Client: The target is a Se/S carrier protein-like domain-containing protein from Bacillota, possibly just one domain of it: MTLYIKVGSITNAQRSQRSLRQKGYKSIIKKLENPSPQDGCGYMVVVNTYTEEPISILIKEGIQIRGVERK

The starting binder is a nanobody: QVQLQESGGGLEQPGGSLRLSCATSGVKISANFMGWYRQAPGKQRELVATFPRGNNTDYADFVEGRFTISRDNAKNTVYLQMNGLRPEDTAVYYCHALNIKTKGQKPNAYWGQGTQVTVSS

Where does it sit?

Consultant: Across a target helix bearing I55, I59 and K60, nearby loop residues E52 and I65, and the strand from R66 onward. Numbering is sequential along each chain, not an antibody scheme. All structures and outcomes here are computed, not measured in a lab.

Client: Would the P52T/D58E/I100P mutant lose grip?

Consultant: Yes, its predicted grip loosens. Originally, binder P52 grazes target S56, D58 forms a salt bridge with target K60, and I100 rests against target E52, I55 and V68. The mutant has no reliable pose. Proline may distort CDR3, but its effect isn't isolated.

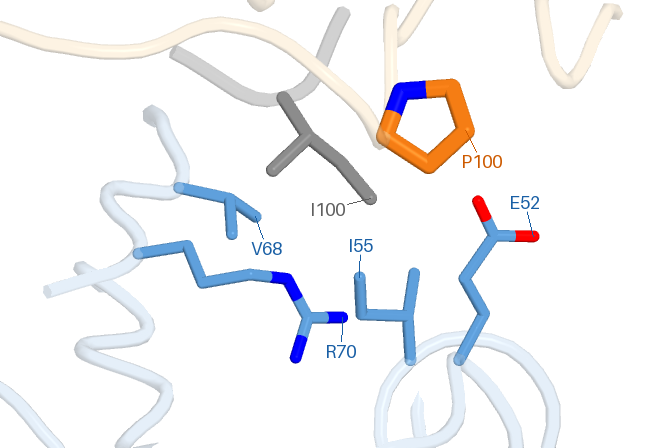
I100P beside target E52, I55, V68 and R70, with the old side chain gray, the new orange and target residues blue. Only one of the repeated predictions is pictured each time, with dashes for its possible hydrogen bonds; the text goes by what most predictions agree on, which may be fewer bonds.

Client: True or false: Y59P/L98R weakens binding.

Consultant: True, predicted binding is far weaker. Binder Y59 only brushes target K60, whereas L98 nestles against target I65 and V68. The mutant's placement is uncertain, but a charge probably suits that greasy patch poorly.

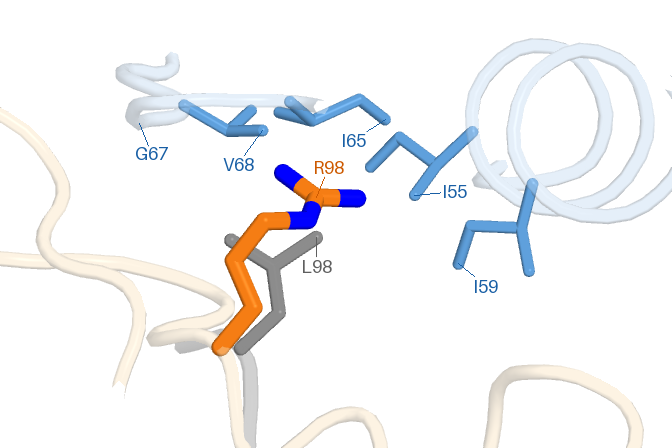
L98R overlaid on the earlier pose, near target I55, I59, I65, G67 and V68.

Client: Does N108I improve the fit?

Consultant: No, modelled binding worsens sharply. Binder N108 lies against target G67 and hydrogen-bonds to the target's V68 backbone. Isoleucine's branched, nonpolar side chain cannot make that bond and may fit badly, though no dependable pose confirms this.

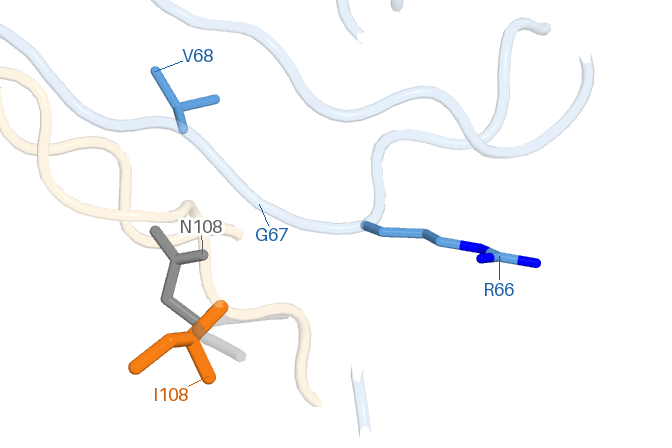
N108I overlaid on the earlier pose, near target R66, G67 and V68.

Client: Would K101V loosen the grip?

Consultant: No, the predicted grip tightens. This CDR3 position keeps its backbone hydrogen bonds with target V68 and R70, and valine adds packing against target E69. Its preference for extended backbones may also steady the pairing. This mutant becomes the working design.

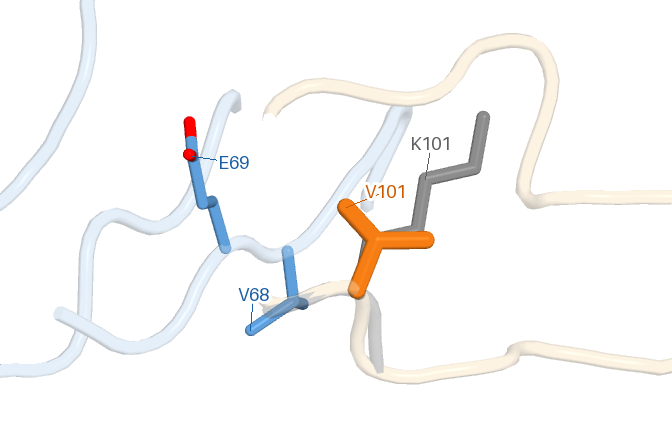
K101V beside target V68 and E69.

Client: True or false: L98E/V101L/G104Y makes a weaker binder.

Consultant: True, it is predicted to be much weaker. The mutations touch binder L98's hydrophobic contacts, V101's strand pairing and G104's backbone hydrogen bond to target E69. No clear pose emerges; charge at 98 is again a suspect.

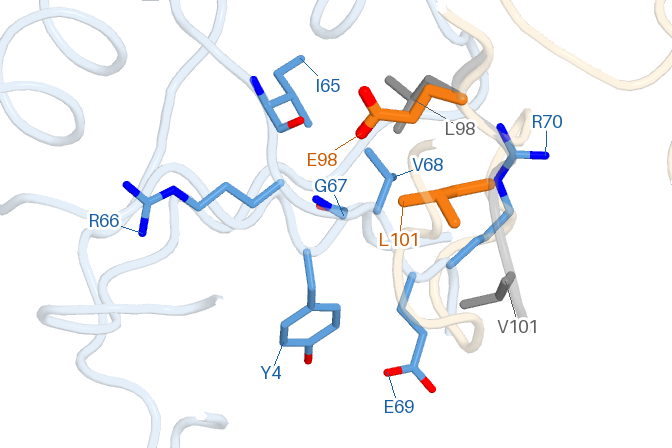
L98E/V101L overlaid on the earlier pose, near target Y4 and I65 through R70.

Client: Does R53S/N99K improve complementarity?

Consultant: No, computed binding worsens. In CDR2, R53's salt bridge with target E52 becomes a serine hydrogen bond, plausibly a poorer match for an acid. Binder position 99 skims target V68 either way.

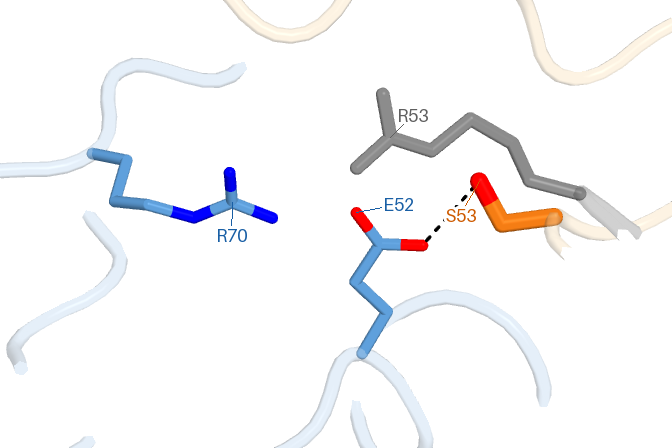
R53S beside target E52 and R70.

Client: Would F33Y/N108L lose grip?

Consultant: Yes, the expected loss is large. F33 in CDR1 normally presses against target E52, I55 and I59, and binder N108 again gives way to a hydrophobic residue. The mutant cannot be placed reliably, and either mutation could be responsible.

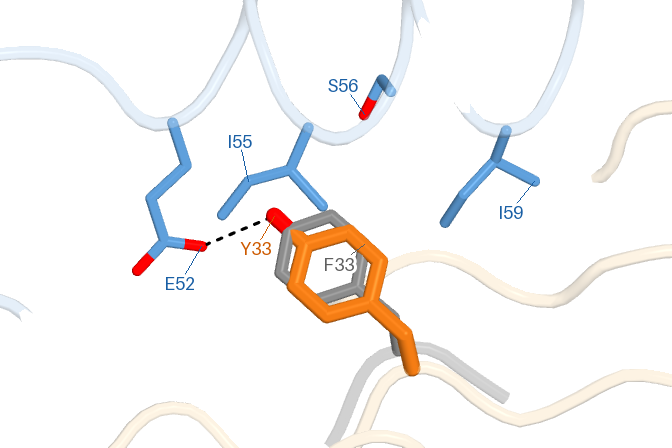
F33Y beside target E52, I55, S56 and I59.

Client: True or false: D58I/T102I/G104L weakens binding.

Consultant: True, predicted binding falls steeply. Binder D58 gives up the charge that pairs with target K60. Beforehand, binder T102 grazes target E69 and R70, while G104 bonds to that same glutamate. Without a trustworthy new pose, the cause stays open.

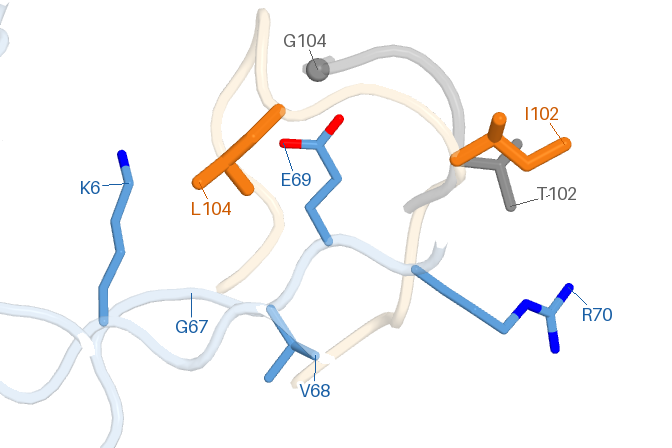
G104L/T102I beside target K6 and G67 through R70.

Client: Does G54S/A109Q improve the fit?

Consultant: Yes, modelled binding improves, and both mutations join the working design. Their own contacts hardly explain it: binder position 54 has no stable contact, and Q109 merely adds target Q64 to light touches on I65 and R66. CDR3 seems to resettle, with L98 gaining target G67 and P107 gaining target K6 and G67, while N108 loses its packing and hydrogen bond.

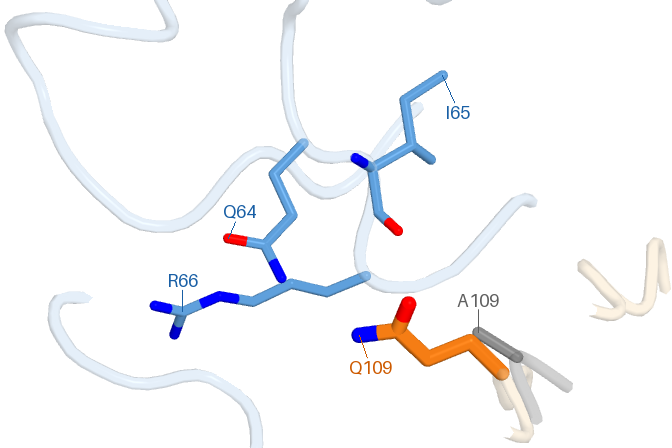
A109Q beside target Q64, I65 and R66.

Client: Would G104L/P107D loosen the grip?

Consultant: No, the computed grip tightens, so both carry forward. Binder L104 keeps the backbone bond to target E69 and adds packing there. D107 trades proline's contacts with target K6, G67 and V68 for a salt bridge to K6 and contact with R66, despite target D39's nearby negative charge. Binder N108 also gains a backbone bond with target R66. An acid plausibly suits this basic patch, though either mutation may drive the gain.

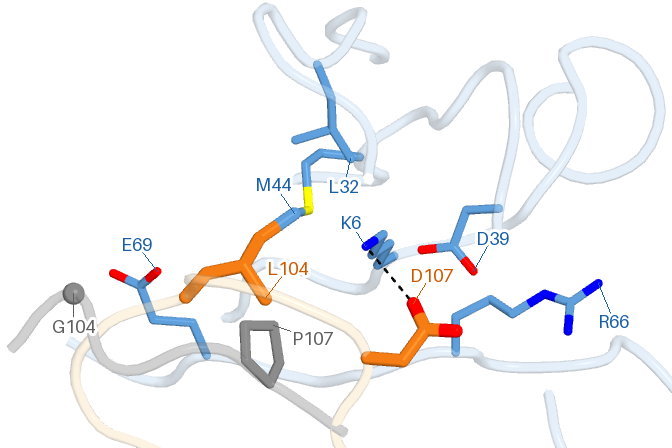
P107D/G104L near target K6, D39, R66 and E69, with the old binder overlaid on the new pose.

Client: True or false: F33M/I100P/D107N makes a weaker binder.

Consultant: True, far weaker in the prediction, with no settled pose. The binder loses F33's ring against the helix and D107's charge beside target K6, while proline replaces I100 next to target V68. Any of these could hurt.

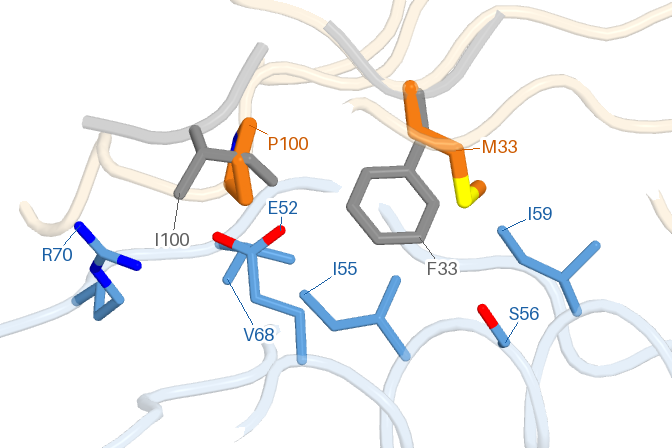
F33M/I100P overlaid on the earlier pose, near target E52, I55, S56, I59, V68 and R70.

Client: Does F33L/K106I improve complementarity?

Consultant: No, predicted binding is much worse. Binder L33 retains target I55 and I59 but loses E52 and S56, suggesting leucine covers too little surface. Binder I106 gains target Q38, where lysine had no lasting contact, and L104 loses its bond to target E69.

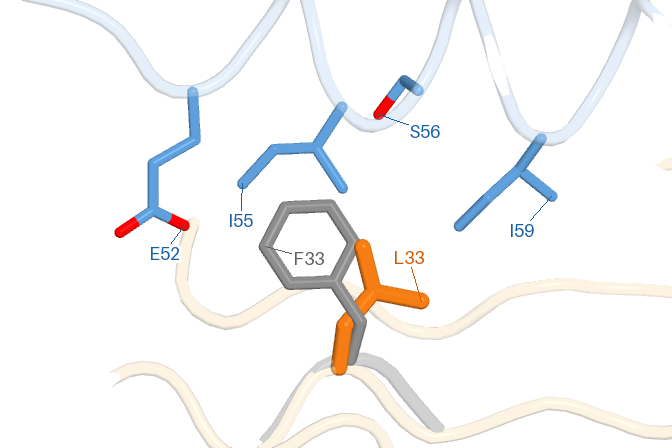
F33L beside target E52, I55, S56 and I59.

Client: Would R53Q/D107E lose grip?

Consultant: Yes, the modelled grip loosens. Binder Q53 meets target E52 through packing and a backbone hydrogen bond instead of a salt bridge. E107 holds neither target K6 nor R66, and N108's backbone bond disappears. Side-chain length may therefore matter at 107, alongside charge.

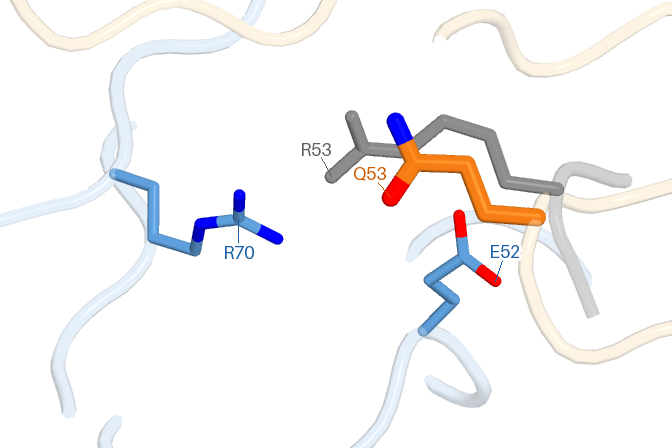
R53Q beside target E52 and R70.

Client: True or false: V101W/K106Q weakens binding.

Consultant: True, the predicted drop is large. Binder W101 leans on target R70 but loses the backbone bonds to V68 and R70, so its bulk may pry the strands apart. Binder position 106, previously without stable contact, only brushes target K6.

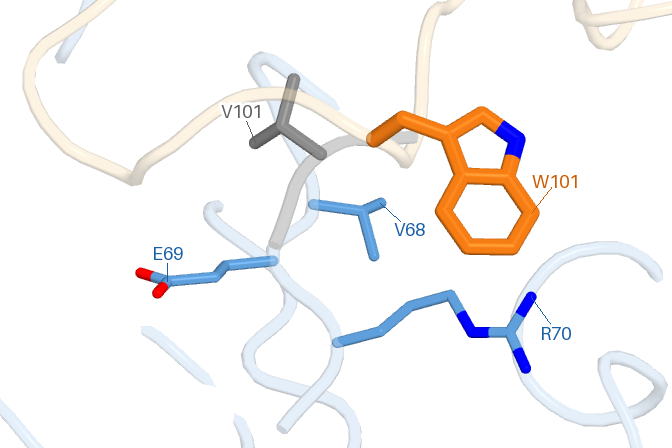
V101W beside target V68, E69 and R70.

Client: Does P52S/D58V/Q109F improve the fit?

Consultant: Yes, computed binding improves, and all three enter the working design. Binder V58 lies against target K60, while framework D61 takes over the salt bridge, perhaps satisfying both lysine's hydrocarbon stem and its charged tip. Binder F109 contacts target R66, as Q109 does by this stage, and position 52 still grazes target S56. No mutation earns the credit alone.

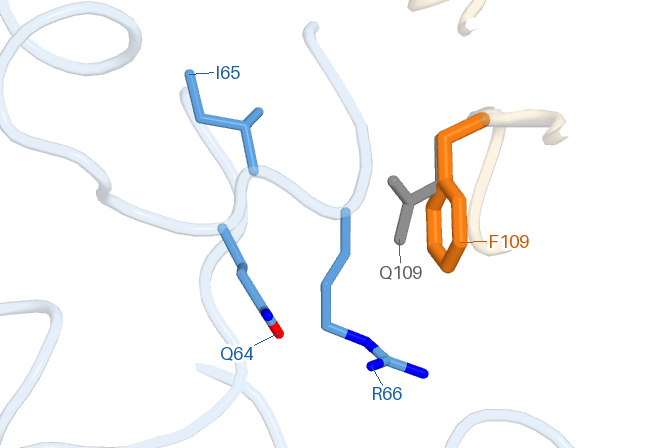
Q109F beside target Q64, I65 and R66.

Client: Would F33Y/R53S loosen the grip?

Consultant: Yes, it is expected to loosen. Binder Y33 keeps most of the ring's packing and adds hydrogen bonds to target S56 and the E52 backbone, but S53 scarcely reaches target E52. The lost salt bridge may outweigh those additions.

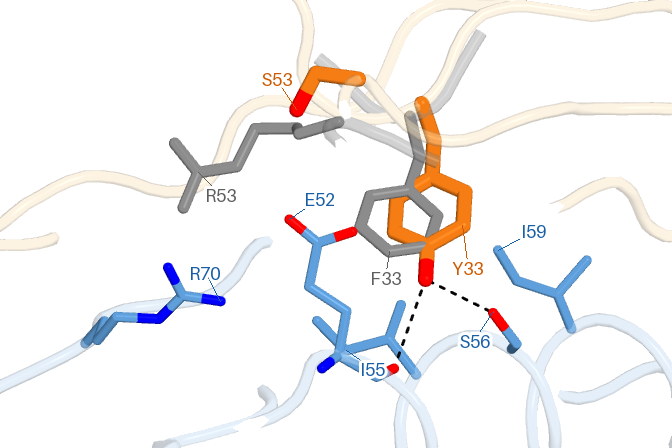
F33Y/R53S beside target E52, I55, S56, I59 and R70.

Client: True or false: R53S alone weakens binding.

Consultant: True, predicted binding weakens. Binder S52, S53 and S54 all hydrogen-bond to target E52, yet apparently cannot replace arginine's salt bridge. This isolates arginine's advantage over serine, even with positively charged target R70 nearby.

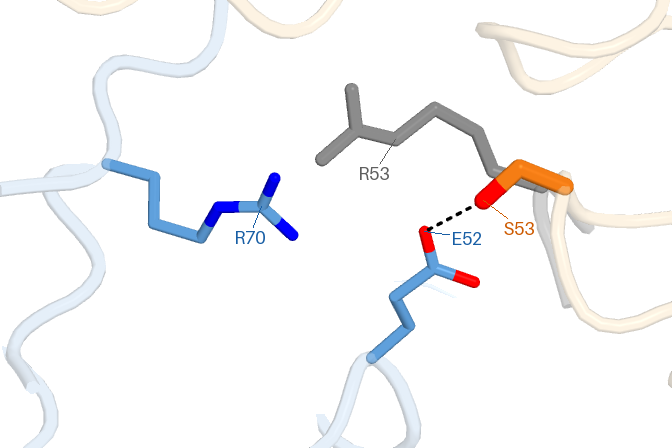
R53S beside target E52 and R70.

Client: Which design comes out best overall?

Consultant: The one carrying P52S/G54S/D58V/K101V/G104L/P107D/A109F, with a confidently modelled interface and far better predicted binding than the start: QVQLQESGGGLEQPGGSLRLSCATSGVKISANFMGWYRQAPGKQRELVATFSRSNNTVYADFVEGRFTISRDNAKNTVYLQMNGLRPEDTAVYYCHALNIVTKLQKDNFYWGQGTQVTVSS

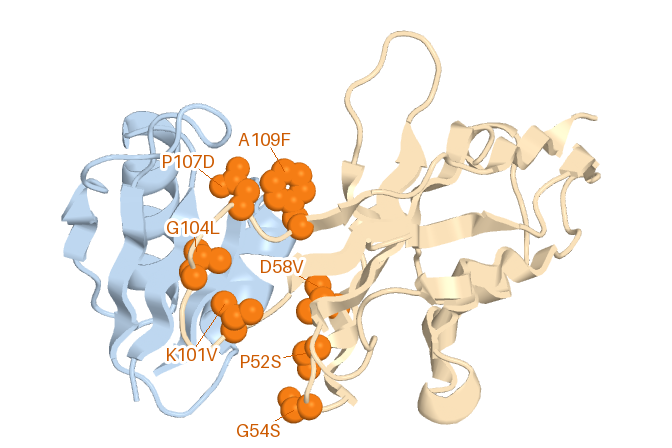
The final complex, with the target pale blue, the binder pale orange and side chains that differ from the start as orange spheres.

Client: What does this target want from a binder?

Consultant: On the helix side, the predictions favor phenylalanine at binder position 33, arginine at 53 for target E52, and V58 with D61 around target K60. Along the strand, they favor hydrophobic L98 and I100 against target V68, compact V101 for backbone pairing, and L104 near target K6 and E69. They also favor a short acid at binder 107 between target K6 and R66, with binder N108 and F109 engaging that arginine.

They disfavor serine at binder 53 and isoleucine at 108, both shown by single mutations. Less certainly, since these come only in combinations, they argue against charge at 98, proline at 100, tryptophan at 101, a longer or neutral residue at 107, and losing the aromatic ring at 33.